Researcher: The target is YjgF, a translation initiation inhibitor from Acetobacter. The site spans helices, strands and loops, and mixes oily side chains with polar and charged groups. A binder has to cover the former while compensating the latter for any water they lose. Ours is a nanobody, with both chains numbered sequentially rather than by an antibody scheme.

The target sequence: MGNTVQNSADHRSGPHARVERTSGGLKISGLCAPHPEGESIAEQCRAALEAGATLLADYGYSMQDVTRVTYLVSDTRDFPSCFPTLRHVFSAISPSVTLMWVKKFSNPHVRIEFELGVEQGPA

The starting nanobody: QLQLVESGGGLVQAGGSLRLSCTASGSAIVMGWFRQGPGKEREFVAYIIISSGNTYYADSVKGRFTISRDNAKNTLYLQMNSLKSEDTAVYYCAALRLRGGPGAVWGKGTRVTVSS

Backbone model:
Amino acid sequence: MGNTVQNSADHRSGPHARVERTSGGLKISGLCAPHPEGESIAEQCRAALEAGATLLADYGYSMQDVTRVTYLVSDTRDFPSCFPTLRHVFSAISPSVTLMWVKKFSNPHVRIEFELGVEQGPA
Amino acid sequence: QLQLVESGGGLVQAGGSLRLSCTASGSAIVMGWFRQGPGKEREFVAYIIISSGNTYYADSVKGRFTISRDNAKNTLYLQMNSLKSEDTAVYYCAALRLRGGPGAVWGKGTRVTVSS
């Protein structure tokens, strides 16, 4: 399983995260800060991942169950400000990672979006 | 598993230069430098996107600091010129890794002291 970096001109995102059950687990897509207006990419990163943890818990999972993470990032300059949050949230797991640099999201206030995948049953 | 080891810190007079090094034991998506001055929060300094080579700098260091990477040695450098007393800090190498988890990884830091 390899990790990938891709470039994209535009990325469509919905206003709410979408949760899909898969044959082996769960996929959350469109995971953004609920109120991105005026928030830095670091604030949006924290809020998105907190929302993700809540959604996972609703399905019997935790962040520790995550096997795949995709980052979609439009704010390339300030992305490293997310690093403390990323360390805090992900330090104990080894998911596969895809990073996509996007030019903009449908909502222009969004600076970062996640997709989270779980490929095994609830812990 | 990605480990980061910094070196090159020391005492230097204002107006002087230093080069910091960070050797990585594995692959990263991005690598960069942060610093923490006395009594201050850790702040971003510079980073490089490994795949594209694109570089980014905090406004406070633009024109004075240059980040670069030696792919063969898997080593990140920070060339610091025209140093000021405000640059005094512990400098940390950080990376977002490709394998072993998406979390940021930090080195132990190297101290830079700029005397007036």

Modeller: Every structure and binding outcome here comes from computed models of the complex, not from measurement. The starting nanobody has no reliable predicted placement on the target. It is our first baseline, meaning the best design so far, on which each mutant is built.

Researcher: Does binding survive the nanobody swaps L98D and G101L intact?

Modeller: No, it is predicted to weaken. One swap trades a hydrophobic side chain for a charge, and the other adds bulk at a flexible glycine. Neither version docks convincingly, so contacts cannot explain the loss.

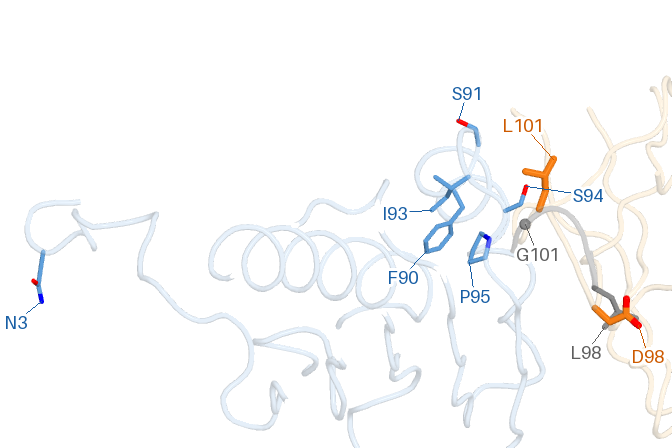
Binder swaps L98D and G101L, with old side chains in gray, new ones in orange, and target residues including N3, F90, S94 and P95 in blue. The close-ups each come from a single predicted structure, whose polar contacts are dashed; the description keeps to bonds found in a majority of the models.

Researcher: Is complex formation favoured or disfavoured by L96D with G100F?

Modeller: Disfavoured, in the prediction. Burying an aspartate in place of a leucine can be costly, but without a trustworthy pose I cannot blame either swap.

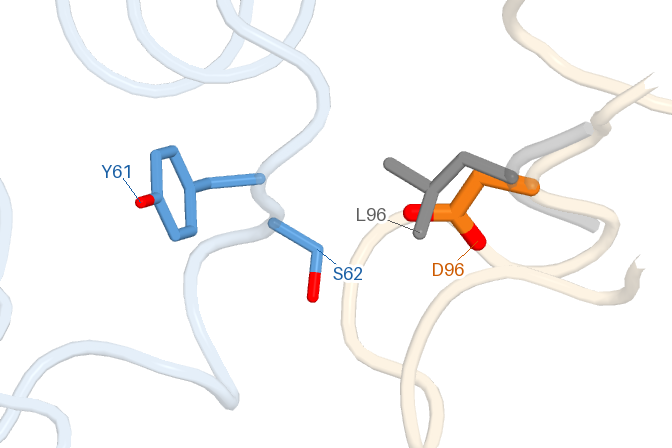
L96D, with the old binder laid onto the new pose, beside target Y61 and S62.

Researcher: If the binder carried R99G, would its binding get stronger?

Modeller: No, predicted binding stays about the same. The mutant can be placed on the target, but its G99 only grazes target N3, P95 and V97. The baseline is unchanged.

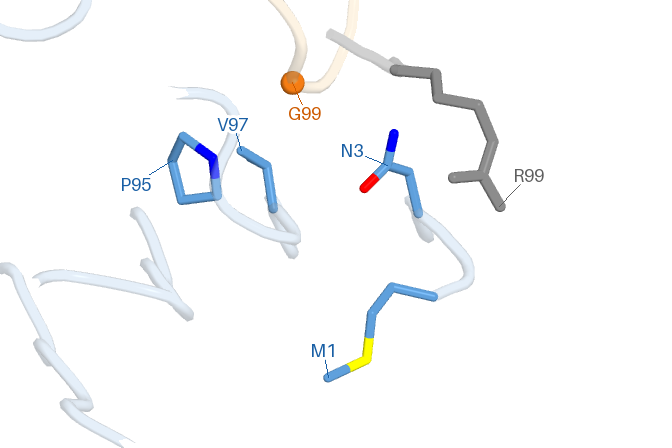
R99G with target M1, N3, P95 and V97.

Researcher: Would the Y47Q mutant bind more weakly than the baseline, or more strongly?

Modeller: More weakly, the models suggest. A flexible amide replaces an aromatic ring in the nanobody framework, though the placement is too uncertain to say what contact is lost.

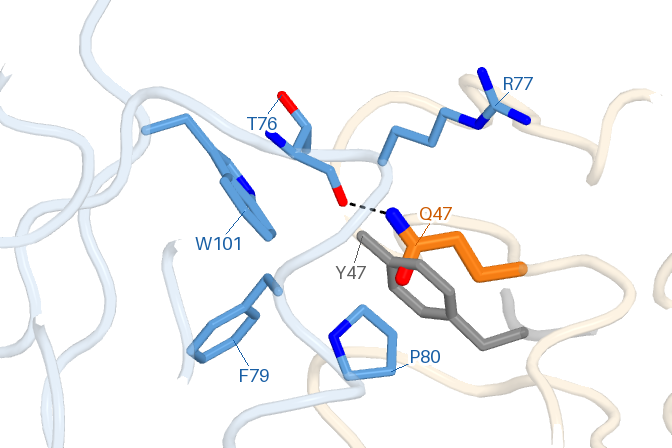
Y47Q with target T76, R77, F79, P80 and W101.

Researcher: Would Y56W with P102L count as affinity maturation?

Modeller: No, the pair erodes predicted affinity. Both swaps add hydrophobic bulk, yet no dependable pose emerges to explain the result. We keep the starting sequence.

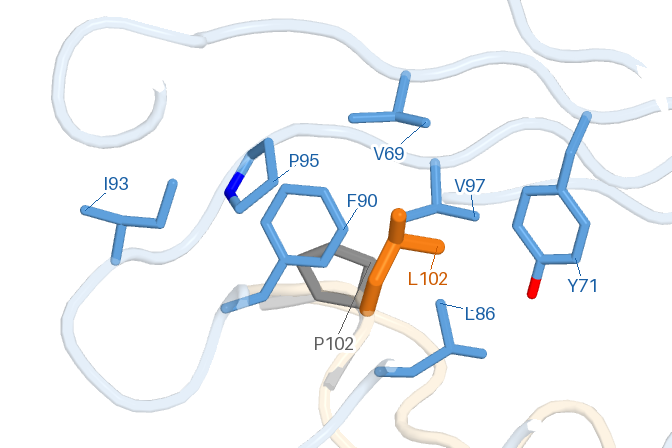
P102L with target residues including Y71, L86, P95 and V97.

Researcher: Does binding survive I29A and P102G intact?

Modeller: Yes, and it is predicted to improve. Where the baseline has no settled pose, binder G102 now makes a backbone-to-backbone hydrogen bond with target P95, and binder A29 brushes target L99. Removing proline's ring frees the backbone and supplies an amide hydrogen, which may allow that bond, although the two swaps are not separated. This mutant becomes the baseline.

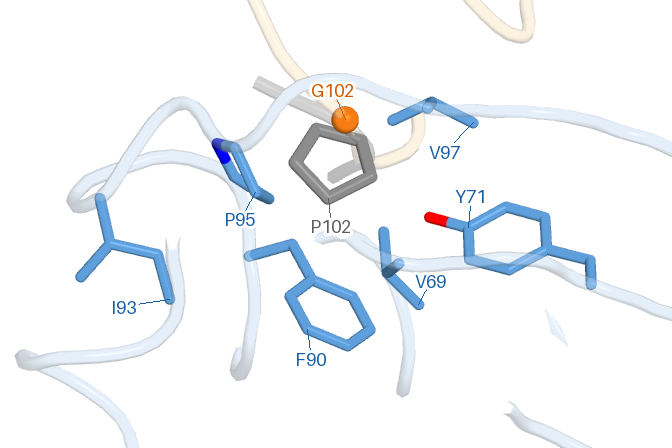
P102G with target residues including Y71, I93, P95 and V97.

Researcher: Do Y47E and G101M favour or disfavour the complex?

Modeller: They strongly disfavour it in the models. In the baseline, binder Y47 hydrogen-bonds to the backbone of target T76 and rests on target P80, while binder G101 skims target S94 and P95. The mutant has no reliable placement. Losing the ring or crowding the loop could each be responsible, and neither swap is kept.

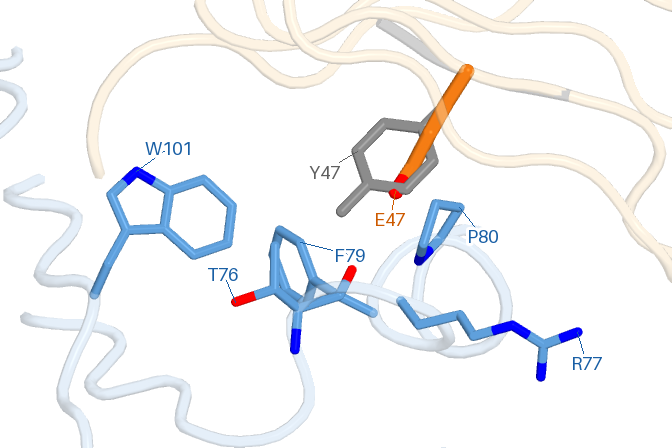
Y47E, laid onto the earlier design's pose, with target T76, R77, F79, P80 and W101.

Researcher: With L96F and R99G, would binding get stronger?

Modeller: Yes, it is expected to. Binder L96 lies against target Y71 and F79, and phenylalanine extends that reach to F83, V97 and L99. Binder R99 has no steady partner, whereas G99 forms a backbone hydrogen bond with target V97. Fuller hydrophobic packing and main-chain pairing plausibly outweigh two losses: binder V30 leaves target F83, and binder D59 loses its salt bridge to target R77. Both swaps carry forward, with the credit undivided.

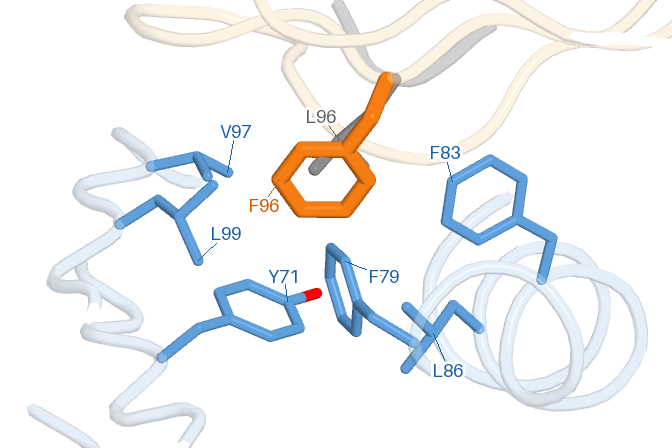
L96F with target Y71, F79, F83, L86, V97 and L99.

Researcher: Would the G100H mutant be weaker or stronger than that baseline?

Modeller: Stronger, by prediction, so it is kept. Binder G100 lightly touches target P95 and S96, and histidine adds only a faint contact with S94. Elsewhere, binder Y47 settles against target T76, and binder D59 regains its salt bridge to target R77. The local contacts explain little, so the benefit may be indirect.

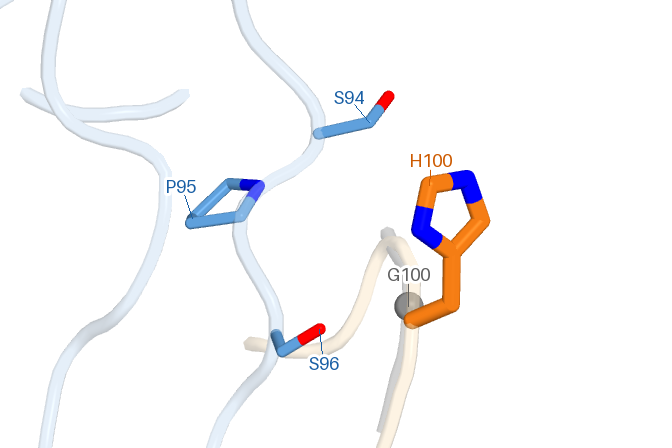
G100H with target S94, P95 and S96.

Researcher: Is A104S an affinity-maturing swap?

Modeller: No, computed affinity stays flat. Binder A104 sits against target F83 and R87, and its backbone hydrogen-bonds to that arginine. Serine keeps only the F83 contact. Binder F34 gains contact with target F83 as binder A94 loses it, binder Y47 eases off target T76, and binder R42 nears the like charge of target R87. These shifts do not clearly explain the even result. Alanine stays.

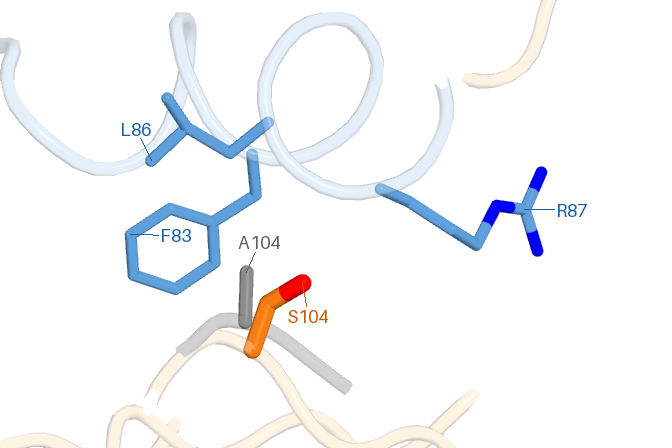
A104S with target F83, L86 and R87.

Researcher: Does binding come through V30L intact?

Modeller: Yes, and modelled binding improves. Binder V30 contacts target W101, while the longer leucine spans both W101 and F79, probably covering that aromatic surface better. Binder F34 also picks up target F83, although packing lapses between binder Y47 and target T76, and between binder F96 and target L86. L30 joins the baseline.

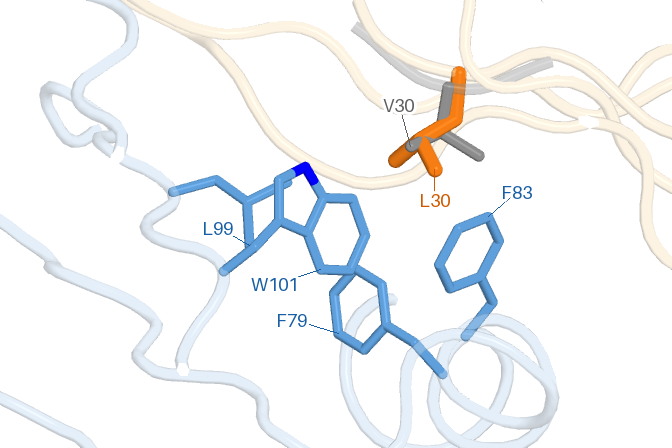
V30L with target F79, F83, L99 and W101.

Researcher: Is complex formation favoured or disfavoured by F96L with G99R?

Modeller: Heavily disfavoured, according to the prediction. Leucine holds target F79 and F83 but gives up the ring's contacts with Y71, V97 and L99. Binder R99 retains the backbone bond to target V97, and binder L98 gains contact with that valine. Thinner packing is a possible cause, but the arginine could matter as much or more. The baseline stands.

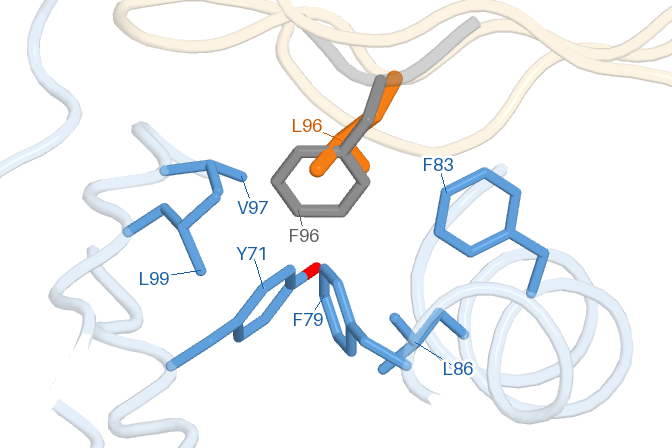
F96L with target Y71, F79, F83, L86, V97 and L99.

Researcher: If the binder carried I49T and A95F, would it bind more tightly?

Modeller: No, it is predicted to weaken greatly. Binder I49 leans on target W101, whereas the smaller, more polar threonine merely brushes target T76. Binder position 95 hardly reaches target F83 as either residue. Binder L30 gains target F83, but binder L98 loses target L99. Uncovering the tryptophan may hurt, as may accommodating a bulky new ring. Both swaps are dropped.

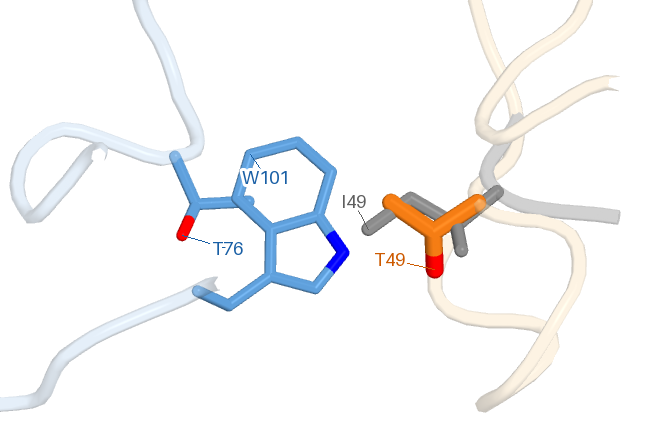
I49T with target T76 and W101.

Researcher: Would G99R alone bind more weakly or more strongly?

Modeller: Far more weakly, in the models. Either residue makes the backbone bond to target V97, but other contacts go: binder A94 with target F83, binder L98 with target L99, and the bond from binder A104's backbone to target R87. I infer that glycine lets this loop seat properly. Since R99G is neutral in the starting sequence, that advantage seems to depend on the surrounding design. G99 remains.

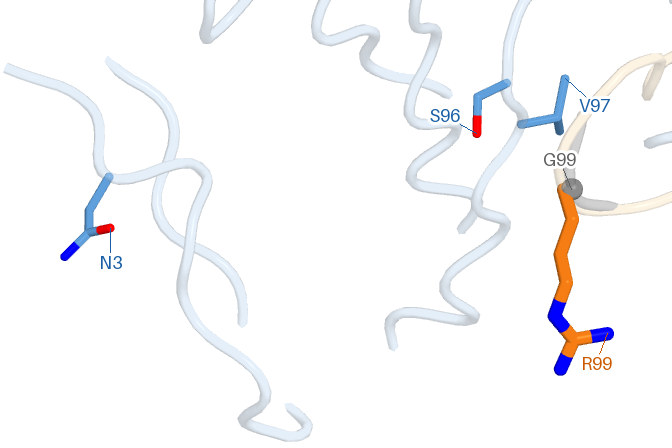
G99R with target N3, S96 and V97.

Researcher: Would Y56H mature affinity?

Modeller: No, predicted affinity is level. Histidine lies against target T76 and R77, just as tyrosine does. Binder D59 loses its salt bridge to target R77, while binder L30 and Y47 gain packing on target F83 and T76, respectively. A smaller flat ring appears adequate, but the baseline keeps tyrosine.

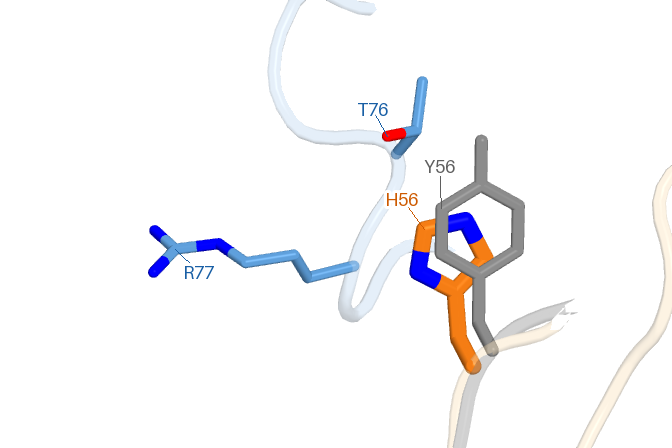
Y56H with target T76 and R77.

Researcher: Does binding survive G99P intact?

Modeller: No, predicted binding falls sharply. Binder G99 pairs with the backbone of target V97, and the proline mutant cannot be placed with confidence. Proline lacks an amide hydrogen and restricts backbone angles, either of which could disrupt that pairing. It is not kept.

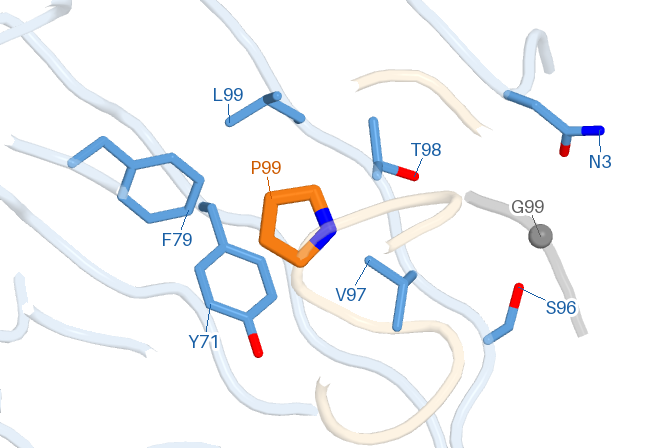
G99P, laid onto the earlier design's pose, with target residues including S96, V97, T98 and L99.

Researcher: Does Y56F favour or disfavour the complex?

Modeller: Neither; modelled complex formation is about the same. Phenylalanine preserves tyrosine's contacts with target T76 and R77, suggesting that the hydroxyl contributes little. The baseline does not change.

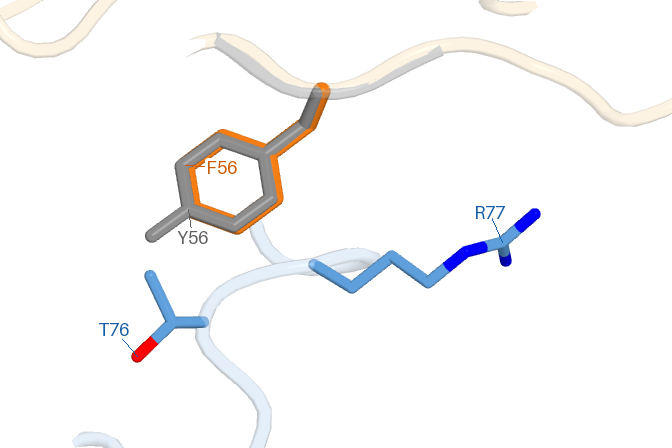
Y56F with target T76 and R77.

Researcher: Would binding get stronger with Y56M?

Modeller: No, it is expected to be much weaker. Methionine keeps tyrosine's contact with target T76 but loses R77. Binder A104 also loses its packing and hydrogen bond with target R87, though binder L30 gains target F83. A flexible chain probably offers the arginine a poorer surface than a ring does, and tyrosine stays.

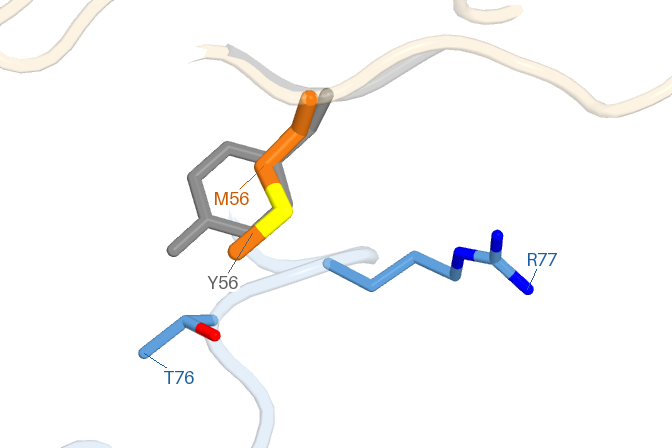
Y56M with target T76 and R77.

Researcher: Would the Y56I mutant be weaker than the baseline, or stronger?

Modeller: Much weaker, by prediction. Isoleucine keeps target R77 but loses T76. Binder F44 also leaves target P80, binder I49 leaves target W101, and binder D59 loses its salt bridge, while binder L30 gains target F83. The histidine mutant loses that same bridge without penalty, so shape is the likelier explanation: a branched side chain seems a poor substitute for a flat ring. The swap is discarded.

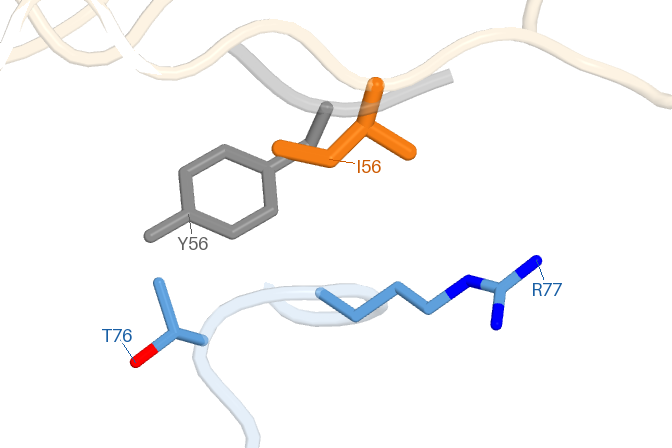
Y56I with target T76 and R77.

Researcher: Which design is best overall?

Modeller: The one carrying I29A, V30L, L96F, R99G, G100H and P102G. Its predicted binding is far better than the starting nanobody's, and its interface is modelled with confidence.

Its sequence: QLQLVESGGGLVQAGGSLRLSCTASGSAALMGWFRQGPGKEREFVAYIIISSGNTYYADSVKGRFTISRDNAKNTLYLQMNSLKSEDTAVYYCAAFRLGHGGGAVWGKGTRVTVSS

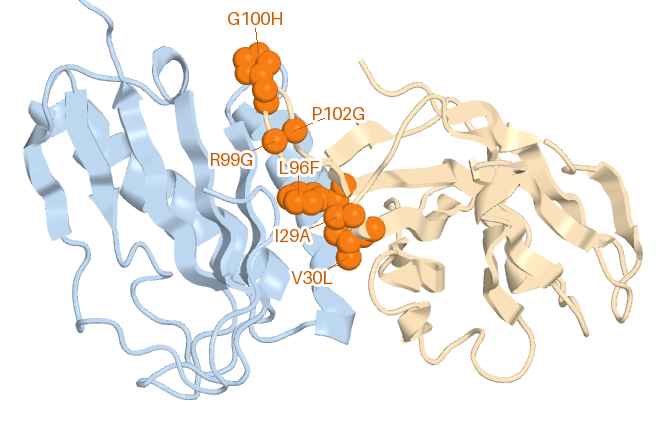
The whole final complex, with the target in pale blue, the binder in pale orange, and side chains that differ from the start as orange spheres.

Researcher: What does this target want from a binder?

Modeller: The predictions favour broad hydrophobic cover where its helices meet its strands. Binder F96 contacts target Y71, F79, F83, V97 and L99, although no mutant isolates its contribution. Leucine at binder position 30 spans target F79 and W101, and binder I49 also meets that tryptophan. Binder F34, A94, A104 and W106 gather around target F83, the last two also reaching target R87.

They also favour a flexible loop with an available backbone. Binder G99 bonds to target V97, and binder G101 and G102 bond to target P95. Between them, histidine is preferred to glycine at position 100, for unclear reasons. Near target T76 and R77, the models favour rings: tyrosine at binder position 47, and tyrosine, phenylalanine or histidine at 56. The salt bridge from binder D59 appears dispensable.

In the binder, the predictions argue against arginine or proline at 99 once the loop is seated, methionine or isoleucine at 56, and glutamine at 47. Acidic residues at 47, 96 or 98 and threonine at 49 also look unfavourable, though that evidence comes only from paired swaps.